The target was the GntR C-terminal domain-containing protein from Pseudonocardiaceae.

Target sequence: MSLEEAIEITEVRMALEGLCAAKAAERATDDDRRELSEIGVRMRAAVAGGDMFGYSELNKRLHDLVLTISGQATARAVLARLRGQNVRRQFRLAMHPGRPNTSLPQHLEIIEAVGAGGPEAAEAAMRKHLRSVVEALPEVEKSRPRRFDAL

Starting binder sequence: SSPGEDARFKKKLRKKLEKLIPKVEKMAEKDPYSPPILALYDMLMEVKDNLDVMSVKNLLSALNYILNFLKEFGFSDEIINDVIDMLKLK

Backbone model:
């Protein structure tokens, strides 16, 4: 999959996950807000401790939880089909020095906006985060060529 | 851990990666349109290529990420156990 395809996939994510964040803000229960807050605490700790891949796992948990709260089953299904391709680039992105320091405030903004019940703020925060991912993709794609990169 | 212990861990890890990566290459040759198999290959190669510059803490965290991925996508016990054996080097 090319860099251009990776950008295109992430732009699709911006639209769908932005919608999901807005819907999650409308639907979050007090239990959901507590779970989101706990993820945020653990993400801060992972960055402070230099735990790059622990942070990446918490990132996955955050995005999955937002999708679940949103009740957007069709968006979840579409995003799930893209997941195998995303994992390659998410792993490479997690290897990139300084990336968690950049993305942590963005993830905390999403958590805060969903928790506050602000749909427009939640959508904007999610889209802003994923735009930052798009901007990071060219640097991540400078890894060594791999045998199966064309597939 | 000490610098000597870290170097021994990384030397052993490299040997285990050099055994596992060819197995995953063969899987990819047989099923070249499997996103999970291609992702596994890429993740293992990234660890191997960056092994010397990564801390042992981050290497263990990366291996745990890969282990969770293997379980999520239902890879064989053989492949899962190969990664568990890497984690046990520490």
């Amino acid at each position: 999959m090319s860099l251009e395809e990776a950008i295109e996939i992430t732009e699709v994510r911006m639209a769908l996950e932005g919608l999901c964040a807005a819907k999650a803000a409308e639907r979050a229960t007090d239990d959901d807000r507590r779970e989101l807050s706990e993820i945020g605490v653990r993400m801060r700790a992972a960055v402070a401790g230099g735990d790059m891949f622990g942070y990446s796992e918490l990132n996955k948990r955050l995005h999955d939880l937002v999708l679940t709260i949103s009740g957007q089953a069709t968006a979840r299904a579409v995003l799930a089909r893209l997941r195998g391709q995303n994992v390659r680039r998410q792993f490479r992105l997690a290897m990139h020095p300084g990336r968690p320091n950049t993305s942590l405030p963005q993830h905390l903004e999403i958590i805060e906006a969903v928790g506050a019940g602000g749909p427009e703020a939640a959508e904007a925060a999610m889209r802003k985060h994923l735009r930052s991912v798009v901007e990071a993709l060219p640097e991540v794609e400078k890894s060594r060529p791999r045998r199966f990169d064309a597939l | 851990s000490s610098p000597g212990e870290d170097a021994r861990f990384k030397k052993k890890l490299r040997k285990k990666l050099e055994k596992l990566i060819p197995k995953v290459e063969k899987m990819a040759e047989k099923d070249p349109y499997s996103p999970p198999i291609l992702a596994l290959y890429d993740m293992l190669m990234e660890v191997k290529d960056n092994l010397d510059v990564m801390s042992v803490k981050n290497l263990l965290s990366a291996l745990n990420y890969i282990l969770n991925f293997l379980k999520e996508f239902g890879f064989s016990d053989e492949i899962i156990n190969d990664v568990i054996d890497m984690l046990k080097l520490k």

Every structure and binding effect described here was predicted by computer, and none was measured.

## Variant 1: A28K, E29A, F73M

In the binder's first helix, A28 rested on target F148, and E29 formed a salt bridge with target R147. Binder F73, in helix 3, lay against target R83. The variant scored below the starting design, which remained the reference. It could not be placed on the target with confidence, so its contacts were unknown. Trading an acid for a nearby lysine may have suited the target's arginine poorly, but no edit could be singled out.

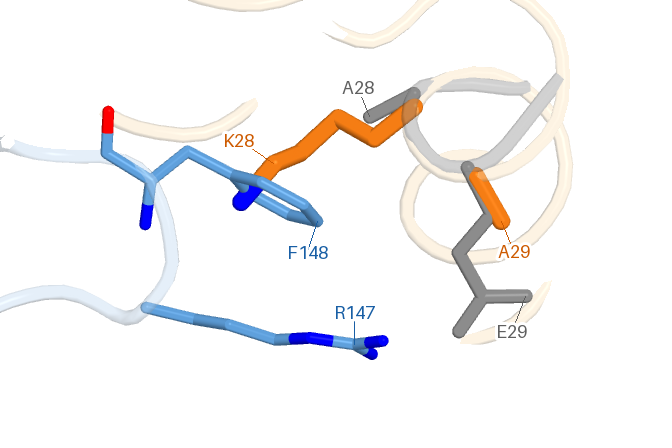
E29A and A28K are laid onto the earlier design's pose near target R147 and F148, with old side chains in gray, new ones in orange and target residues in blue. Only one of the repeated predictions is pictured each time, with dashes for its possible hydrogen bonds; the text counts only contacts that most of the models share.

## Variant 2: D42P, V47Y, Y65I

In binder helix 2, D42 made salt bridges with target R92 and R146, and V47 touched target F91. Binder Y65, in helix 3, covered target F53, S56, E57 and F91. The result was a large predicted loss, and the reference stayed. No reliable pose emerged. Proline removes the charge and lacks the backbone NH that a helix needs, making D42P a plausible cause, though the other edits may have contributed.

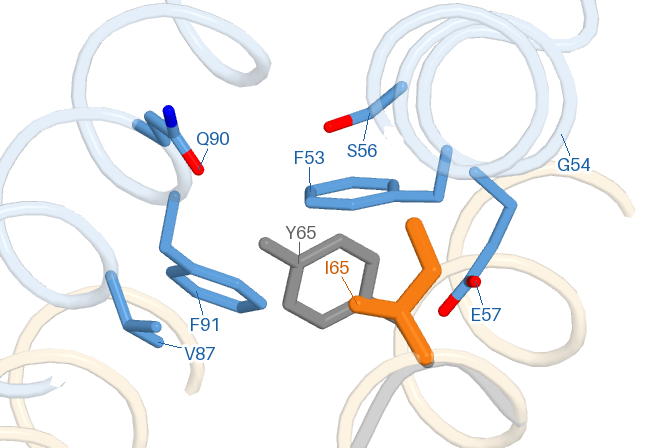
Y65I is laid onto the earlier design's pose among target F53, S56, E57, V87 and F91.

## Variant 3: Y33P

Binder Y33, in the loop before helix 2, only grazed target L151. The edit was predicted to strengthen binding, and this variant became the reference. P33 sat properly against L151, and binder D42 exchanged its salt bridge with target R146 for one with R88. Proline's compact, nonpolar ring can fit against a leucine while stiffening a loop, and either effect might have helped.

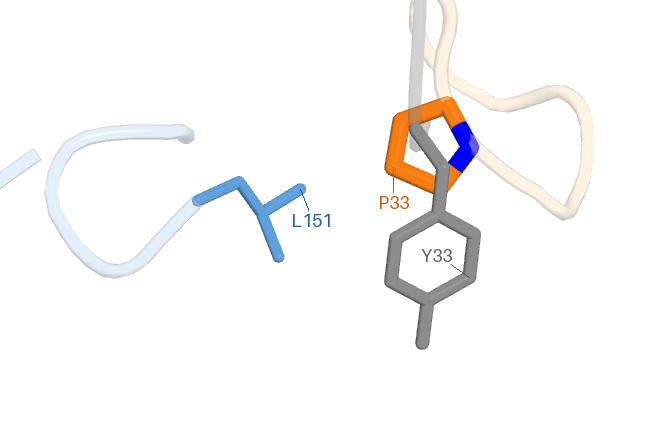
Y33P is shown beside target L151.

## Variant 4: E46H, Y65F

Binder E46, in helix 2, formed salt bridges with target R92 and R146 and also touched F91 and M95. Binder Y65 lay across target F53, S56, E57, V87 and F91. The modelled interface deteriorated, and neither edit was kept.

H46 retained the contacts with target F91 and M95 but lost the salt bridges. F65 stayed on the target's nonpolar residues and reached Q90, but left S56 and E57. Each edit therefore gave up polar partners, which may have been costly in this setting, although their effects could not be separated.

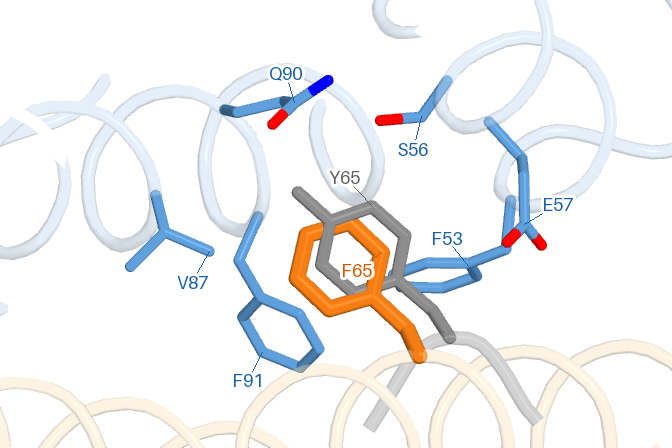
Y65F is shown with target F53, S56, E57, V87, Q90 and F91.

## Variant 5: L51V, Y65L

Binder L51, at the end of helix 2, had no lasting contact with the target, while Y65 still spanned the target patch from F53 to F91. Predicted affinity was much higher, and both edits entered the reference.

V51 also stayed clear of the target. L65 kept target F53, S56 and E57 but released V87 and F91. Meanwhile, binder P36 and A39 settled onto target V87, and D42 rested against R88. Helix 2 may have seated differently, whether through a smaller residue at 65 or altered packing within the binder at 51. Neither edit could take the credit alone.

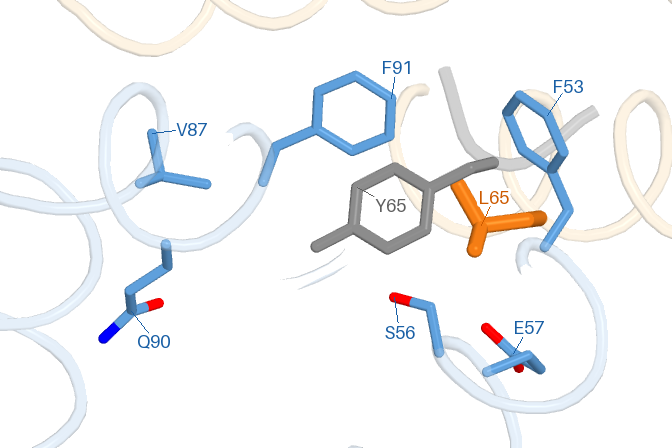
Y65L is shown among target F53, S56, E57, V87 and F91.

## Variant 6: P33Y, E46R

Binder P33 lay against target L151. Binder E46 now touched target F53 and M95 and made salt bridges with R144 and R146. This variant scored far below the reference and was set aside. Y33 still met L151, but R46 only brushed target M95 and R144. Reversing the charge had removed the salt bridges without supplying good packing, a likely source of the loss, though P33Y was also present.

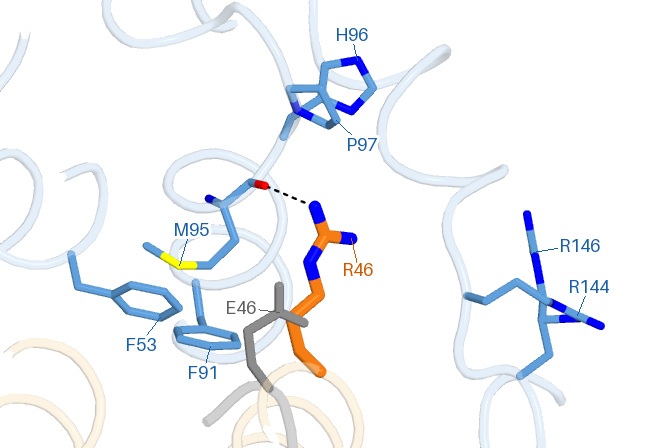
E46R is shown near target F53, F91, M95, R144 and R146.

## Variant 7: E46R

Here the binder's E46, with its salt bridges to target R144 and R146, was changed alone. The edit was predicted to weaken binding sharply, so the reference held. R46 made only glancing contact with target M95 and R146, and binder D42 lost its salt bridge to target R88. E46R was thus enough to cause a large loss in this background, probably because a poorly seated positive side chain faced the target's arginines.

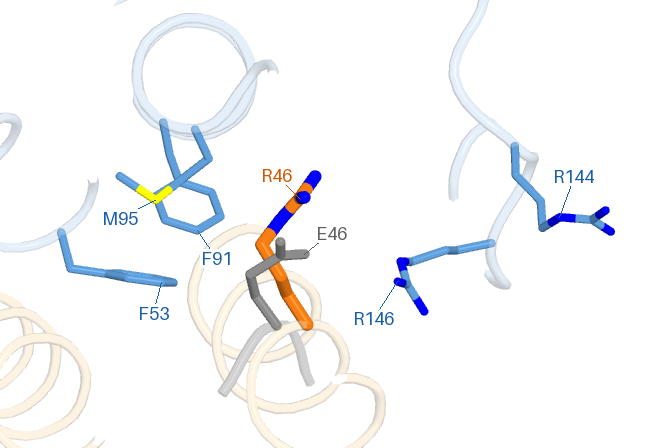
E46R is shown with target F53, F91, M95, R144 and R146.

## Variant 8: A39E, E46K, V47I

All three edits fell in binder helix 2. A39 nestled against target V87 and R88, E46 paired with target R144 and R146, and V47 touched target F53. A large predicted loss followed, and nothing was carried forward. The pose was too uncertain to read. Lysine repeated the charge reversal of variant 7 in the same background, and glutamate may have been too long and polar for the space beside target V87.

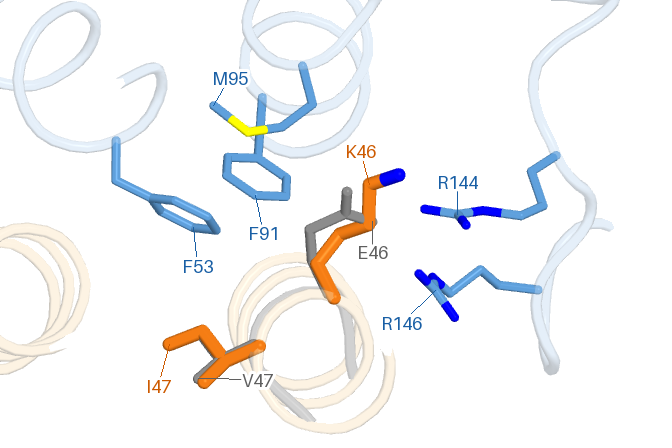
E46K and V47I are laid onto the earlier design's pose near target F53, F91, M95, R144 and R146.

## Variant 9: M45F, S61D, A62D

Binder M45, in helix 2, leaned on target R146. In binder helix 3, S61 hydrogen-bonded to target D51, and A62 sat against target F53. Predicted affinity was far lower, leaving the reference unchanged. There was no dependable pose, but chemistry suggested two problems: D61 would face another aspartate, and D62 would press a charge against an aromatic ring. The part played by M45F was unknown.

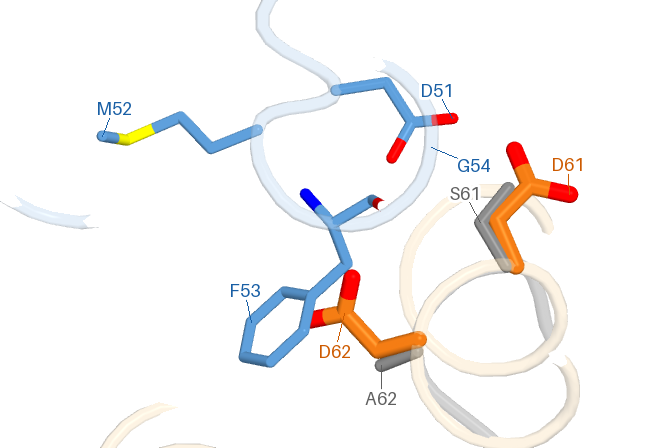
A62D and S61D are laid onto the earlier design's pose beside target D51, M52, F53 and G54.

## Variant 10: P33Y, E46R, L65Y

Binder P33 touched target L151, and E46 held its salt bridges to target R144 and R146. Binder L65 lay on target F53, S56 and E57. The modelled interface improved, and all three edits passed into the new reference.

Y33 made little contact with target L151, while Y65 reached target F91 again. R46 now lay along target F53 and M95, despite the like charge of target R146 nearby. This sequence differed from variant 6 only by L65Y, so tyrosine turned a large loss into a gain in that background. Its ring may have held the F53 and F91 patch in a position where the nonpolar stem of R46 could pack well enough to offset the repulsion.

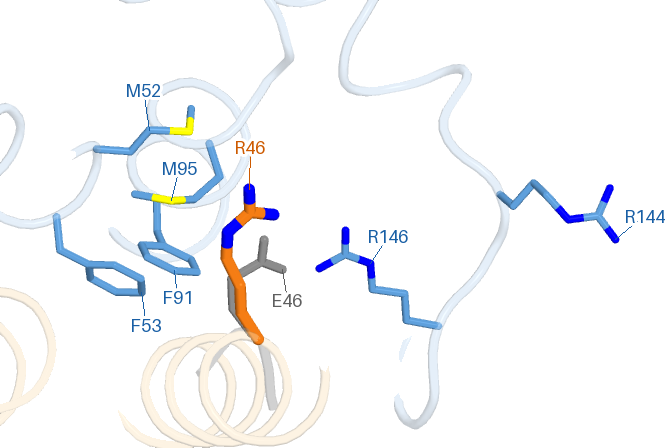
E46R is shown among target M52, F53, F91, M95, R144 and R146.

## Variant 11: P35E, L87F, K90N

Binder P35, at the start of helix 2, touched target Q85. Binder L87 in helix 4 and K90 at the chain's end had no persistent target contacts. Predicted binding was essentially unchanged, and the reference was retained. E35 touched target Q85 and N86 and hydrogen-bonded to the backbone of V87 and R88, while binder F87 and N90 stayed off the interface. The added bonds brought no net benefit, perhaps because they only replaced bonds to water.

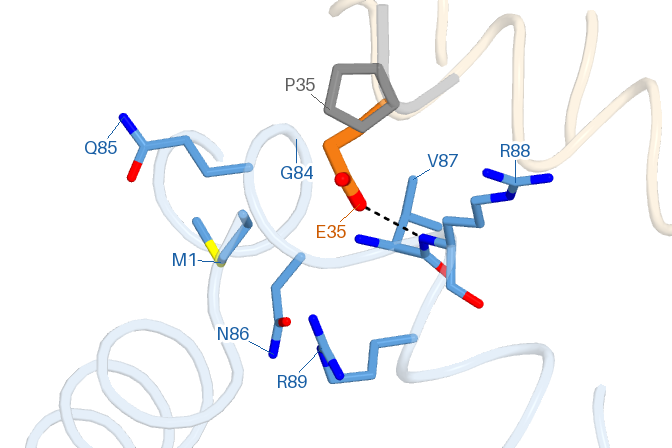
P35E is shown beside target G84, Q85, N86, V87 and R88.

## Variant 12: D42E, A62Y, F69Q

Binder D42 rested on target R88 and F91 and formed salt bridges with R88 and R92. In binder helix 3, A62 met target F53, and F69 met target V87. The variant scored far below the reference and was dropped. Without a trustworthy pose, the cause remained open. Glutamate kept the charge but lengthened its reach, tyrosine may have crowded target F53, and glutamine offered target V87 a more polar partner.

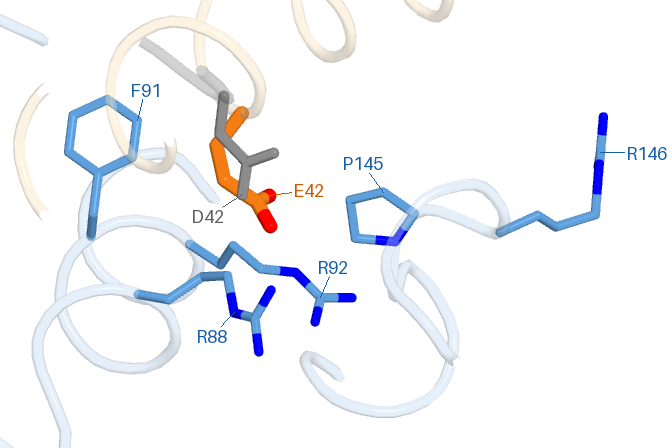
D42E is shown near target R88, F91, R92 and R146.

## Variant 13: M43W

Binder M43, in the middle of helix 2, lay against target F91. The modelled interface deteriorated greatly, and methionine was kept. W43 touched target F53 and V87 as well as F91, but binder P36 and A39 lost target V87, and D42 lost its contact with F91. The rigid indole probably acted as a wedge, making its own contacts at the expense of the surrounding helix.

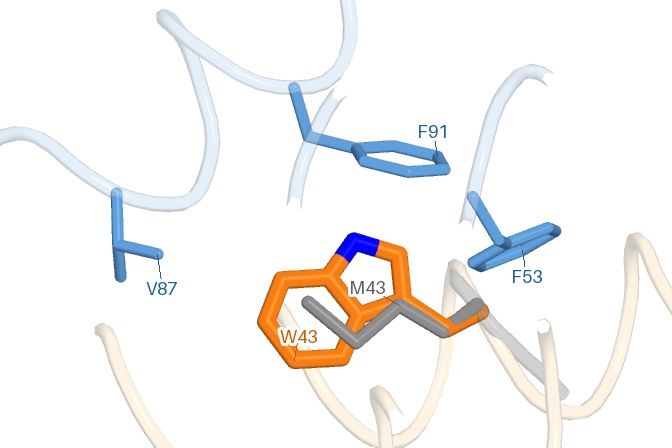
M43W is shown with target F53, V87 and F91.

## Variant 14: N58E, E72I

In binder helix 3, N58 hydrogen-bonded to the backbone of target G49 and G50 and touched D51. Farther along, binder E72 formed a salt bridge with target R83. The pair was predicted to weaken binding severely and was not adopted. No pose could be assigned confidently. Glutamate cannot donate hydrogen bonds as asparagine does and would bring a negative charge near target D51, while isoleucine cannot form a salt bridge. Either could have mattered.

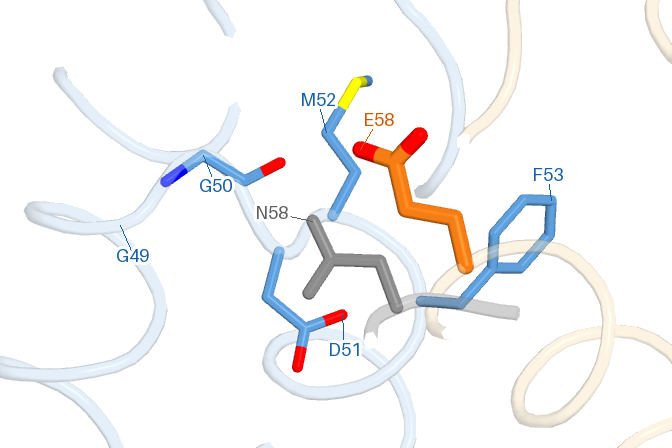
N58E is shown beside target G49, G50, D51, M52 and F53.

## Variant 15: L38P, A39F

In binder helix 2, L38 touched target R88 and F148, and A39 fitted against target V87 and R88. This was a large predicted loss, and the reference stood. P38 touched target F148 and L151, and F39 extended to target F91. However, binder P35, P36 and D42 lost their packing against target Q85, V87 and R88, respectively. A proline-induced distortion, the bulk of phenylalanine or both may have lifted the start of the helix away.

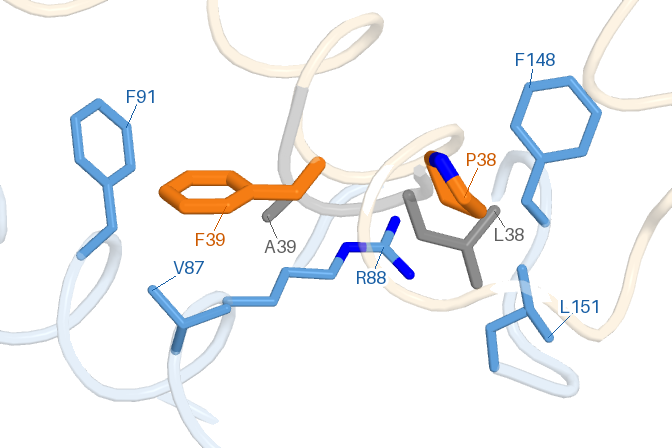
A39F and L38P are shown with target V87, R88, F91, F148 and L151.

## The best design

Variant 10 was the best overall, scoring far above the start with a confidently modelled interface. Because positions 33 and 65 had returned to tyrosine, it differed from the start only by E46R and L51V.

Final binder sequence: SSPGEDARFKKKLRKKLEKLIPKVEKMAEKDPYSPPILALYDMLMRVKDNVDVMSVKNLLSALNYILNFLKEFGFSDEIINDVIDMLKLK

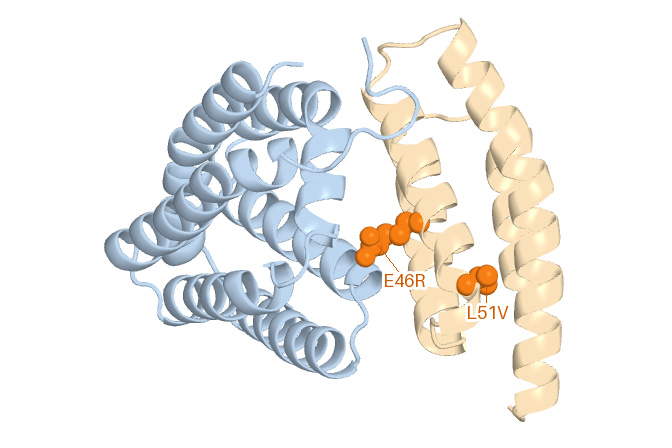
The whole final complex is shown with the target in pale blue, the binder in pale orange and the side chains that differ from the start as orange spheres.

## What the predictions favored

The predictions favored binder helices 2 and 3 fitting closely over target F53, V87, F91 and M95. Small residues at binder 39 and 62, flexible M43, and nonpolar V47 and F69 covered this patch. Of these, only position 43 was tested alone, and it did not tolerate tryptophan.

Binder positions 46 and 65 were best chosen together. With leucine at 65, glutamate at 46 was strongly preferred to arginine, whereas arginine with tyrosine gave the best design. Valine at 51 accompanied the large gain without touching the target, and proline at 33 helped when introduced alone but was dispensable.

Around this core, the favored design matched target arginines with acids: binder D42 with R88 and R92, E72 with R83, and E25 and E29 with R147. Binder A28, L38 and Y41 supplied packing for target F148, and the neutral hydrogen-bonding residues N58 and S61 met the target's G49 to D51 loop.

The predictions argued against extra bulk at binder 39, 43 and 62, proline within helix 2 at 38 or 42, and acids facing target D51 or F53, though most of that evidence came from combined edits. New contacts made by an edited residue were no guarantee of a predicted gain, particularly when its neighbors lost theirs.